Redesigning an antibody against a bacterial cupin

The target is a bacterial cupin type-2 domain-containing protein, or possibly one domain of it. The site is a patch of loops and neighboring strands, and the binder is an antibody Fv, made of a heavy-chain and a light-chain variable domain. All structures and binding effects here are computed, and none has been measured.

Target sequence: MQKQSANFSFGNETEVEDLGNGLKRQMLGYNEELMAVKIWFEKGAIGYNHAHRHSQVTYVVEGEFHFNIDGVTKILKPGDSCLIPPFADHGATCPTGGILIDTFSPAREDFLED

Starting antibody: VH: QVQLQESGPGLVKPSETLSLTCTVSGFSVGKFNWHWVRQAPGKGLEWLGVIKVGGATSYNTPFTSRLTISVDTSKNQFSLKLSSVTAADTAVYYCARSYRIAFDHWGQGTLVTVSS VL: EIVLTQSPDFQSVTPKEKVTITCRASQSVYEVLHWYQQKPDQSPKLLIKHASTLESGIPSRFSGSGSGTDFTLTINSLEAEDAATYYCQQADSEPPTFGQGTKLEIK

In silico complex, binder last:
């Protein structure tokens, strides 16, 4: 894992990565202990279920998200959040299009290019 | 309480399609990830593939051209089809659930023999 | 794919002894390593998940440790019913893979 991001990140100047399938990601900041990213969902885009060792908190900035965690689905709206424990199976659909902030601890090394 | 039970023919001819069904009770099949794992006689465990919540599938590389995993929510079942079988496909086939990425529930297994 | 190598392949053990089985991964799997017990003609049974977490209903004589590439399953006071084959399994990367197995027999 690279050491850390700069202390300040400005949204207009930070690269936005196209993940395909209607998803885009922007790095907000990280070190070894934590990471935050911003994720855009096109209308109807799907974040397919997966699991990882990292603890995650997701915050809804914009739009309506149908989150599945451990087989339980809830609707999250702007200002709502969820905790995804390590290894919990989770995914989301976004019928409206929208924006999430995902935070992880420890940092998602798989999101970092060498 | 959770139970998984494999069912299907115990004997399949070479070049035909092996077809198995796992019947799930105690959980909704639509809410979890379901796997197939096999074990050739006297050998270790080999992961075949998974069908995930939402219907996405992933298959172990040697099987990508021959394996189909599907789910039937109305019957609370998921299934395996393995085409073009040979004697090398003779094994005990297990269905399993993953929870927190560990295989915490397994069916009892069904032996499938590929023989003329 | 990640190769898991268990040691030993086979061990003949006496009841009440402490037994240690190791699993070495070809690359780091962090703590994403599970242990299963398989008795003859039975399906595998989850013992330890995430390197060290004991599965509900499993006797406390079983424990797991390790992270990264080196992992250990310990049976602190072996009982006759523990004669079985033990498998480690990683789920950090697809495909999930299993070790070749360690067979324990009672002397």
């Amino acid at each position: 894992m690279q050491k850390q991001s700069a202390n300040f990140s400005f949204g207009n100047e930070t690269e936005v990565e196209d993940l395909g399938n209607g998803l885009k990601r922007q790095m907000l900041g990280y070190n070894e202990e934590l990471m935050a990213v911003k994720i855009w969902f096109e209308k109807g885009a799907i974040g397919y279920n997966h699991a990882h060792r990292h603890s995650q908190v997701t915050y809804v900035v914009e739009g309506e998200f149908h989150f599945n965690i451990d087989g339980v689905t809830k609707i999250l709206k702007p200002g709502d959040s969820c905790l995804i424990p390590p290894f919990a199976d989770h995914g989301a659909t976004c019928p409206t299009g929208g924006i999430l902030i995902d935070t992880f601890s420890p940092a998602r090394e798989d999101f970092l290019e060498d | 309480q959770v139970q998984l039970q494999e069912s299907g023919p115990g004997l399949v001819k070479p070049s035909e399609t092996l077809s198995l069904t796992c019947t799930v009770s105690g959980f909704s099949v639509g809410k979890f990830n379901w796997h197939w794992v096999r074990q050739a006689p006297g050998k270790g465990l080999e992961w075949l593939g998974v069908i995930k919540v939402g219907g996405a599938t992933s298959y172990n590389t040697p099987f990508t051209s021959r394996l189909t995993i599907s789910v039937d929510t109305s019957k609370n079942q998921f299934s395996l089809k393995l085409s073009s079988v040979t004697a090398a496909d003779t094994a005990v086939y297990y269905c399993a659930r993953s929870y927190r990425i560990a295989f915490d529930h397994w069916g009892q297994g069904t032996l499938v023999t590929v023989s003329s | 794919e990640i190769v898991l190598t268990q040691s030993p392949d086979f061990q003949s053990v006496t009841p009440k002894e402490k037994v240690t089985i190791t699993c070495r991964a070809s690359q780091s799997v962090y703590e994403v390593l599970h242990w299963y017990q398989q008795k003859p003609d039975q399906s595998p049974k989850l013992l330890i998940k995430h390197a060290s977490t004991l599965e509900s209903g499993i006797p406390s004589r079983f424990s797991g440790s390790g992270s990264g590439t080196d992992f250990t399953l310990t049976i602190n006071s072996l009982e006759a019913e523990d004669a079985a084959t033990y498998y480690c399994q990683q789920a950090d990367s697809e495909p999930p893979t299993f070790g070749q197995g360690t067979k324990l027999e009672i002397k």

Residues are numbered sequentially along each chain, not by an antibody scheme. The target's site includes the aromatic Tyr48 and Phe87, the acidic Asp70 and Asp89, the polar Asn49 and Asn68, and the small Ala51 and Gly71. Each round is made on, and compared with, the best design so far, called the parent sequence.

Problem: What happens when heavy-chain Lys52 goes to Leu and Tyr99 to Phe?

Solution: Predicted affinity increases, and both swaps are kept. In CDR-H2, Lys52 only grazes the target's Asn49, whereas Leu52 rests against its Tyr48, a natural partner for a nonpolar side chain. In CDR-H3, Phe99 lies against the target's Asp70 just as Tyr does, so that contact needs no hydroxyl. Nearby, heavy-chain Asn33 moves its hydrogen bond from the target's Asp89 to the backbone of Asn49, the backbone of heavy-chain Arg100 bonds to Asp89, and heavy-chain Ile101 reaches the target's Ala51. Either swap could be responsible.

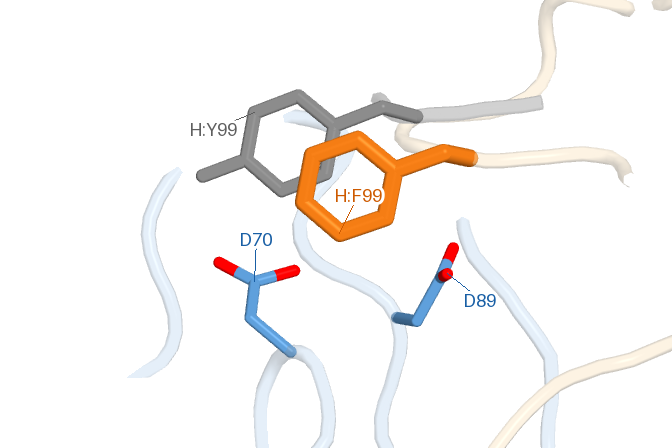
Heavy-chain Tyr99 to Phe, with the old side chain in gray, the new one in orange and the target's Asp70 and Asp89 in blue. Each close-up shows one of several predicted models, with close polar atoms joined by dashes; the text goes by what most predictions agree on, which may be fewer bonds.

Problem: How does the antibody fare with heavy-chain Arg100 to Gln and light-chain Glu31 to Pro?

Solution: The predicted effect is strongly negative, and the parent sequence stays. Arg100 forms a salt bridge with the target's Asp70 and lies along its Phe87 and Ala88, while Glu31, in CDR-L1, touches the target's Arg53 and Phe87. The variant cannot be placed reliably on the target. Neutral Gln cannot make a salt bridge and Pro may distort its loop, so both are suspects.

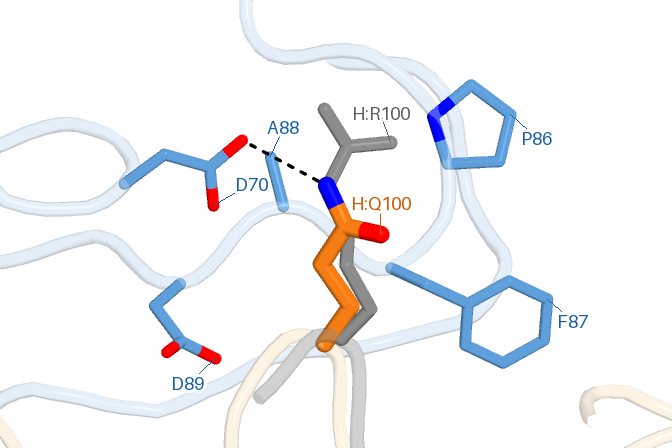
Heavy-chain Arg100 to Gln, beside the target's Asp70, Phe87, Ala88 and Asp89.

Problem: What comes of heavy-chain Lys31 to Asn and Phe32 to Tyr, both in CDR-H1?

Solution: The pair is predicted to be advantageous and joins the parent sequence. Lys31 merely brushes the target's Asn49, Asn68 and Gly71. The shorter Asn settles against Gly71 and hydrogen bonds to its backbone, which glycine leaves easy to reach. Tyr32 keeps Phe's contact with the same glycine. The new bond may explain the gain, although heavy-chain Asn33 loses its bond to the target's Asn49 backbone, and neither swap is tested alone.

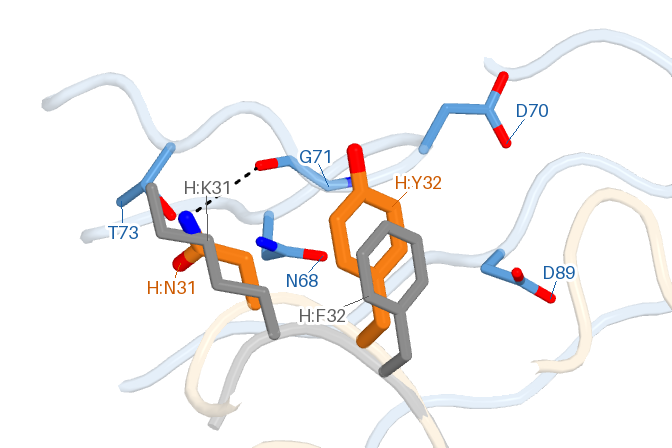
Heavy-chain Lys31 to Asn and Phe32 to Tyr, near the target's Asn68, Gly71 and Thr73.

Problem: What about heavy-chain Arg100 to Lys, with light-chain Glu31 to Ile and Val32 to Lys?

Solution: Predicted affinity decreases sharply, no dependable complex emerges, and the swaps are dropped. Lys100 keeps the positive charge but lacks Arg's flat, branched tip, which may be what suits the target's Asp70 and Phe87. Both original light-chain residues also touch Phe87, so replacing Val32 would put a charge where a nonpolar group meets the ring.

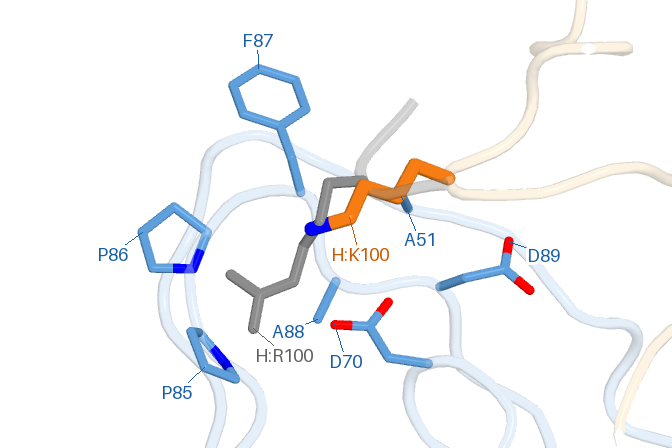
Heavy-chain Arg100 to Lys, with the target's Asp70, Phe87, Ala88 and Asp89.

Problem: How do heavy-chain Gly55 to Val, Ala56 to Ile, Phe99 to His and Arg100 to His work together?

Solution: They are predicted to be very damaging and are discarded, with the binding geometry left uncertain. In the parent sequence, Ala56 touches the target's Tyr48 and Gly55 skims it, so branched replacements could crowd CDR-H2. Phe99 and Arg100 both meet the target's Asp70, where a short, mostly neutral His is unlikely to preserve the salt bridge.

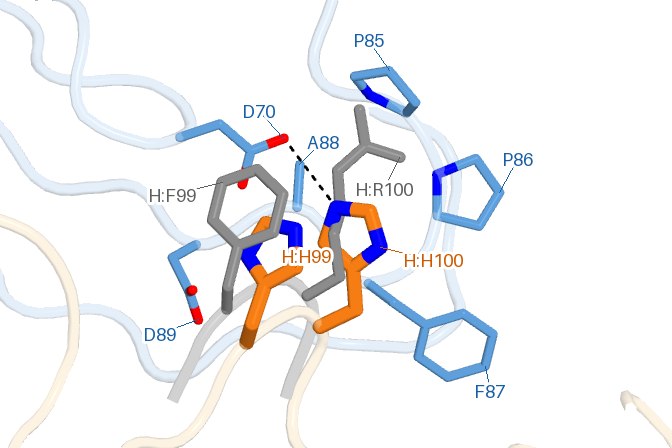
Heavy-chain Arg100 to His and Phe99 to His, by the target's Asp70, Phe87 and Asp89.

Problem: What follows from heavy-chain Ala56 to Gly and Ile101 to Leu, plus light-chain Tyr30 to Val?

Solution: The predicted effect is positive, and all three carry forward. Leu101 sits against the target's Ala51 and Phe87, as Ile does. The other swaps give up contact: Gly56 hardly reaches the target's Tyr48, and Val30 loses Tyr's contact with its Arg53. Meanwhile, heavy-chain Asn33 now touches and hydrogen bonds to the target's Asn49, and heavy-chain Val53 meets its Asn68. Smaller side chains at the edges may let the heavy-chain loops seat better.

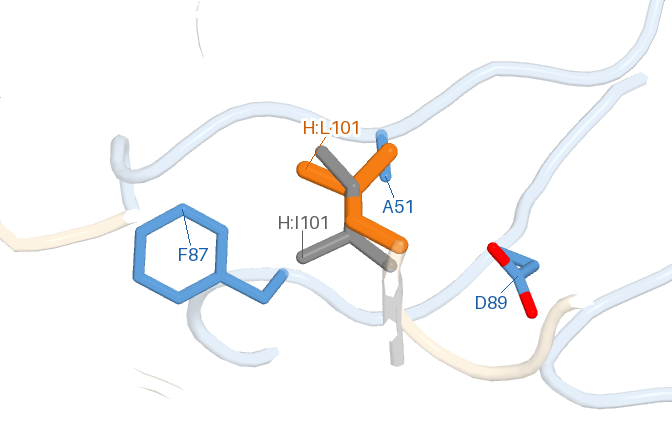
Heavy-chain Ile101 to Leu, next to the target's Ala51, Phe87 and Asp89.

Problem: What is the effect of heavy-chain Ser58 to Asp with light-chain Val32 to Ile, Ala91 to Ser and Pro96 to Trp?

Solution: The set is predicted to be tolerated, with essentially no change, so the parent sequence stands. Ile32 keeps Val's nonpolar contact with the target's Phe87, and the other three positions make no lasting contact before or after. Heavy-chain Leu52 slips away from the target's Tyr48 at no evident net cost.

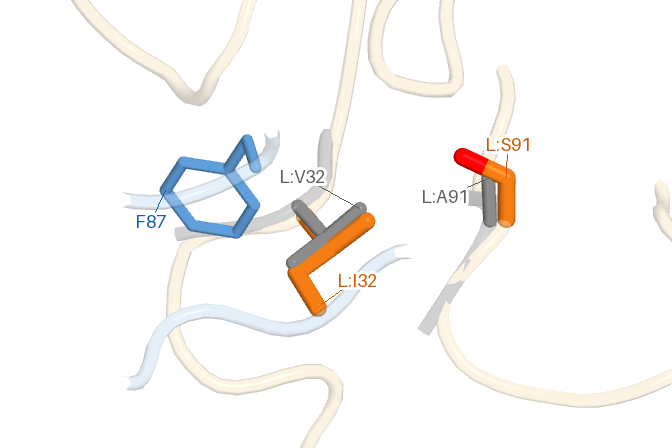
Light-chain Val32 to Ile and Ala91 to Ser, with the target's Phe87.

Problem: Where do heavy-chain Asn31 to Ile, Leu52 to Tyr, Val53 to Pro and Ser58 to His lead?

Solution: Predicted affinity decreases greatly, and none is kept. In the parent sequence, Asn31 meets the target's Gly71, Leu52 its Tyr48, and Val53 its Asn49 and Asn68, while Ser58 stays clear. With no trustworthy model of the variant, the cause is a guess: Ile removes a polar group, Tyr adds bulk and Pro may reshape CDR-H2.

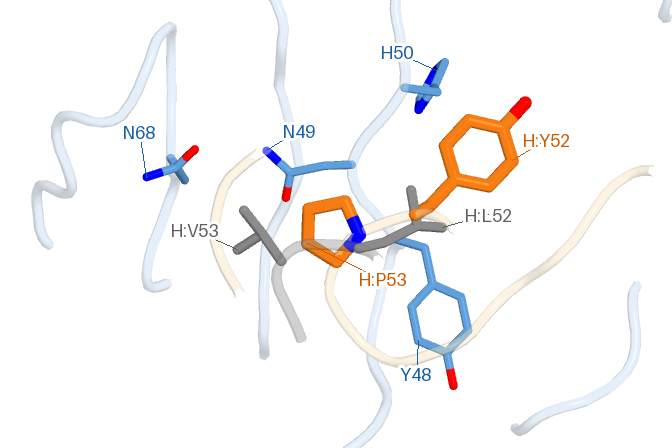
Heavy-chain Val53 to Pro and Leu52 to Tyr, near the target's Tyr48, Asn49 and Asn68.

Problem: What if heavy-chain Phe99 returns to Tyr while Leu101 goes to Asp?

Solution: This round is predicted to be severely damaging, yields no convincing complex and is set aside. Tyr99 already fits against the target's Asp70 in the starting antibody, so Asp101 is the likelier cause. It would bring a charge up to the target's nonpolar Ala51 and Phe87, in an already acidic neighborhood.

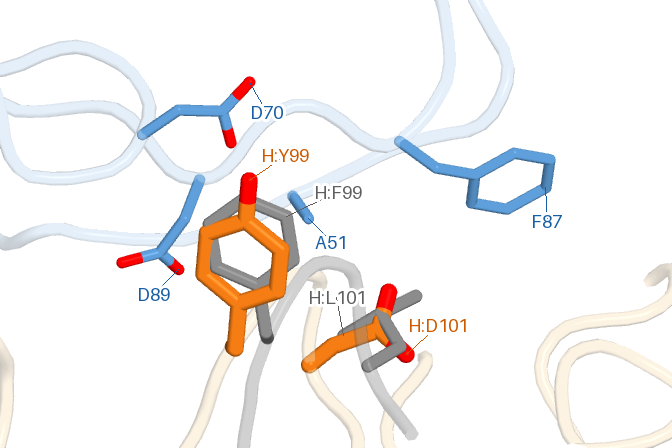
Heavy-chain Leu101 to Asp and Phe99 to Tyr, with the target's Ala51, Asp70, Phe87 and Asp89.

Problem: How about heavy-chain Asn31 to Ile with Leu101 to Ala?

Solution: The predicted effect is heavily negative, leaving the parent sequence unchanged and the variant's placement unclear. Ala is probably too short to span the target's Ala51 and Phe87 as Leu does. Ile31 also removes the amide beside the target's Gly71, so the blame may be shared.

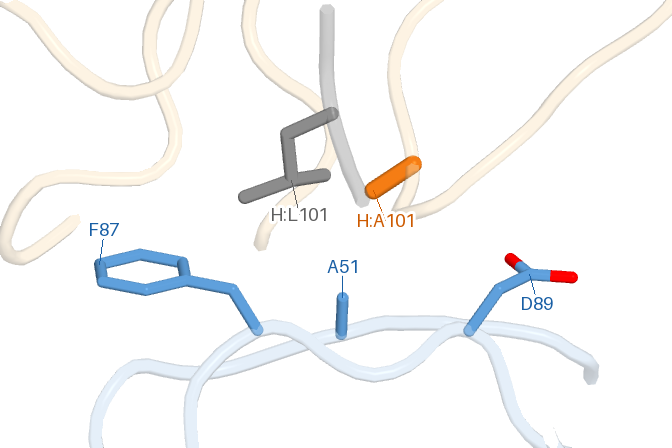
Heavy-chain Leu101 to Ala, beside the target's Ala51, Phe87 and Asp89.

Problem: What do heavy-chain Arg100 to Met and Leu101 to Val do?

Solution: They bring a large decrease in predicted affinity and are not retained. No reliable pose is found. Met is long enough to mimic Arg's stem along the target's Phe87 but offers its Asp70 no charge. Val stays nonpolar, yet may fall short of Leu's contacts with the target's Ala51 and Phe87.

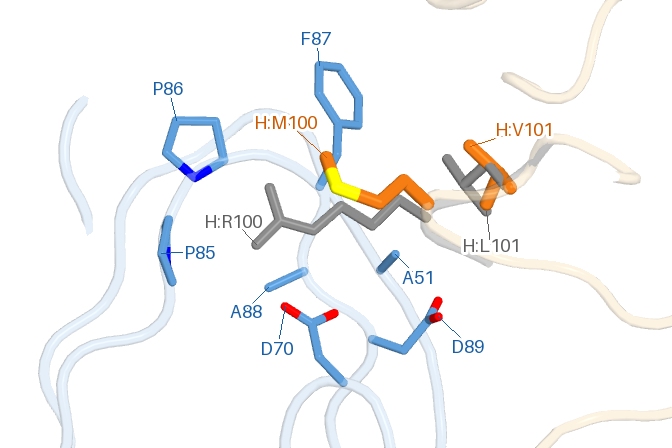
Heavy-chain Arg100 to Met and Leu101 to Val, overlaid on the parent sequence's pose near the target's Ala51, Asp70 and Phe87.

Problem: How does heavy-chain Leu52 to Val combine with Arg100 to Tyr?

Solution: The combination is predicted to be highly damaging, so the parent sequence remains. Val may not reach the target's Tyr48 as Leu does, but that contact has already seemed dispensable. More probably, Tyr100 cannot replace the salt bridge to the target's Asp70, though the modelled complex is too uncertain to show this.

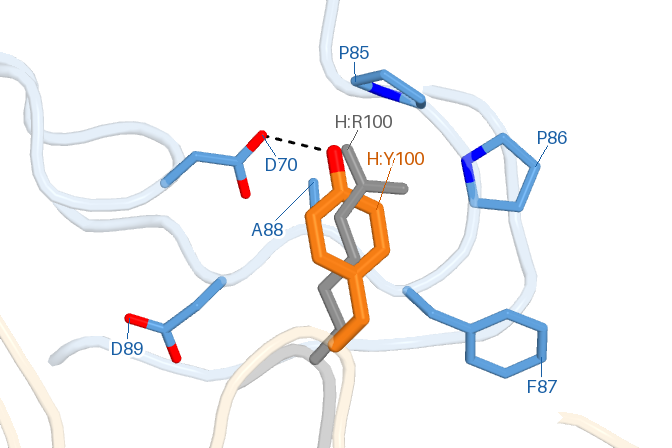
Heavy-chain Arg100 to Tyr, alongside the target's Asp70, Phe87, Ala88 and Asp89.

Problem: What results from heavy-chain Asn33 to Ser and light-chain Val30 to Gln?

Solution: Predicted affinity decreases, and both swaps are left behind. Asn33 presses against the target's Asn49 and hydrogen bonds to it, whereas the shorter Ser scarcely reaches it. Gln30 gains a hydrogen bond to the target's Arg53, where Val has no stable contact, but this apparently does not make up the loss.

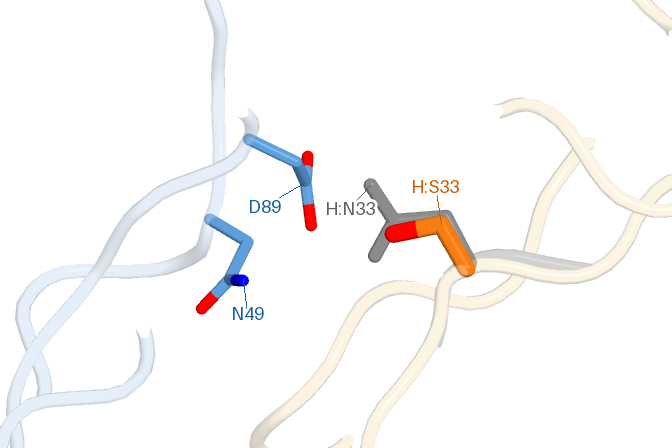
Heavy-chain Asn33 to Ser, with the target's Asn49 and Asp89.

Problem: What happens with heavy-chain Tyr32 to Phe, Asn33 to Phe and Gly55 to Asn?

Solution: The predicted effect is strongly negative, with no well-defined complex, and nothing carries forward. Phe32 meets the target's Gly71 in earlier designs, just as Tyr does, which points to the other swaps. Phe33 is bulky and cannot supply the side-chain hydrogen bond to the target's Asn49. Losing the flexible Gly55 near the target's Tyr48 may also strain CDR-H2.

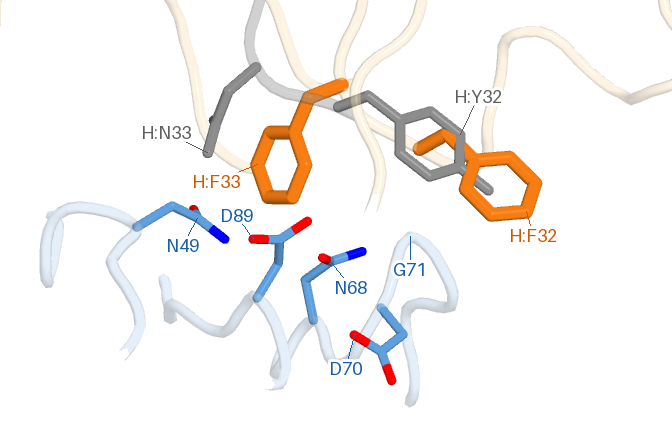
Heavy-chain Asn33 to Phe and Tyr32 to Phe, near the target's Asn49, Gly71 and Asp89.

Problem: How do light-chain Val30 to Thr, Ser93 to Lys, Glu94 to Leu and Pro96 to Trp fare?

Solution: Predicted affinity increases, and the variant becomes the parent sequence. Neither position 30 in CDR-L1 nor the three CDR-L3 positions touch the target consistently, before or after, and heavy-chain Leu52 loses contact with the target's Tyr48. The contacts do not explain this gain.

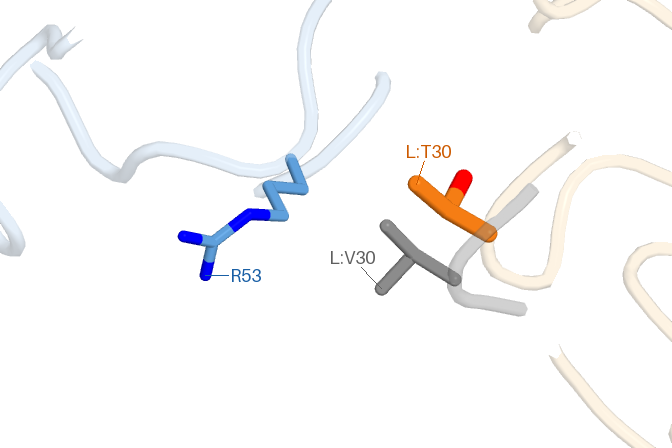
Light-chain Val30 to Thr, with the target's Arg53.

That variant is the best overall, with a confidently modelled interface and a large predicted advantage over the start. Its new residues are heavy-chain Asn31, Tyr32, Leu52, Gly56, Phe99 and Leu101, and light-chain Thr30, Lys93, Leu94 and Trp96.

Final antibody: VH: QVQLQESGPGLVKPSETLSLTCTVSGFSVGNYNWHWVRQAPGKGLEWLGVILVGGGTSYNTPFTSRLTISVDTSKNQFSLKLSSVTAADTAVYYCARSFRLAFDHWGQGTLVTVSS VL: EIVLTQSPDFQSVTPKEKVTITCRASQSVTEVLHWYQQKPDQSPKLLIKHASTLESGIPSRFSGSGSGTDFTLTINSLEAEDAATYYCQQADKLPWTFGQGTKLEIK

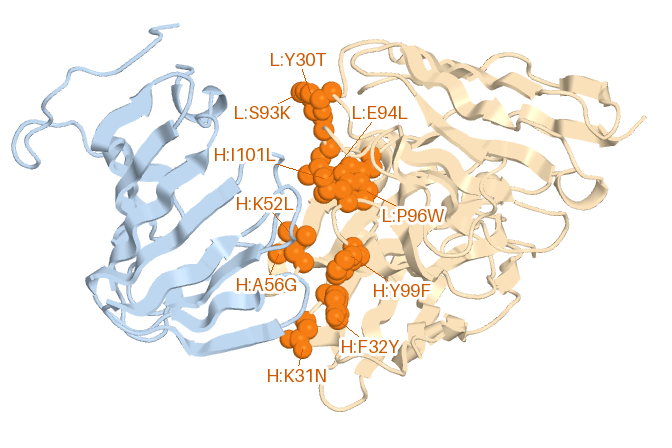
The whole final complex, with the target in pale blue, the antibody in pale orange and side chains that differ from the start as orange spheres.

Against this target, the predictions favor a CDR-H3 with Arg at heavy-chain position 100, pairing with the target's Asp70, lying along Phe87 and Ala88, and bonding through its backbone to Asp89. They favor flanking it with an aromatic ring at 99 and a full-sized aliphatic residue, Leu or Ile, at 101. Light-chain Glu31, Val32 and His50 complete the surroundings of the target's Phe87, with Ile apparently tolerated at 32.

In CDR-H1 they favor amides on either side of an aromatic residue. In the final model, heavy-chain Asn31 hydrogen bonds to the target's Thr73 and, through its own backbone, to Asn68. Heavy-chain Tyr32 covers the target's Gly71, and heavy-chain Asn33 bonds to the target's Asn49, which the compact heavy-chain Val53 also touches. Contacts with the target's Tyr48 and Arg53 appear optional.

The predictions argue against replacing heavy-chain Arg100, even with Lys, against shortening or charging heavy-chain Leu101, and against trading the CDR-H1 amides for nonpolar residues, or Asn33 for Ser. Every round changes several residues, so these preferences are inferred from the pattern across rounds.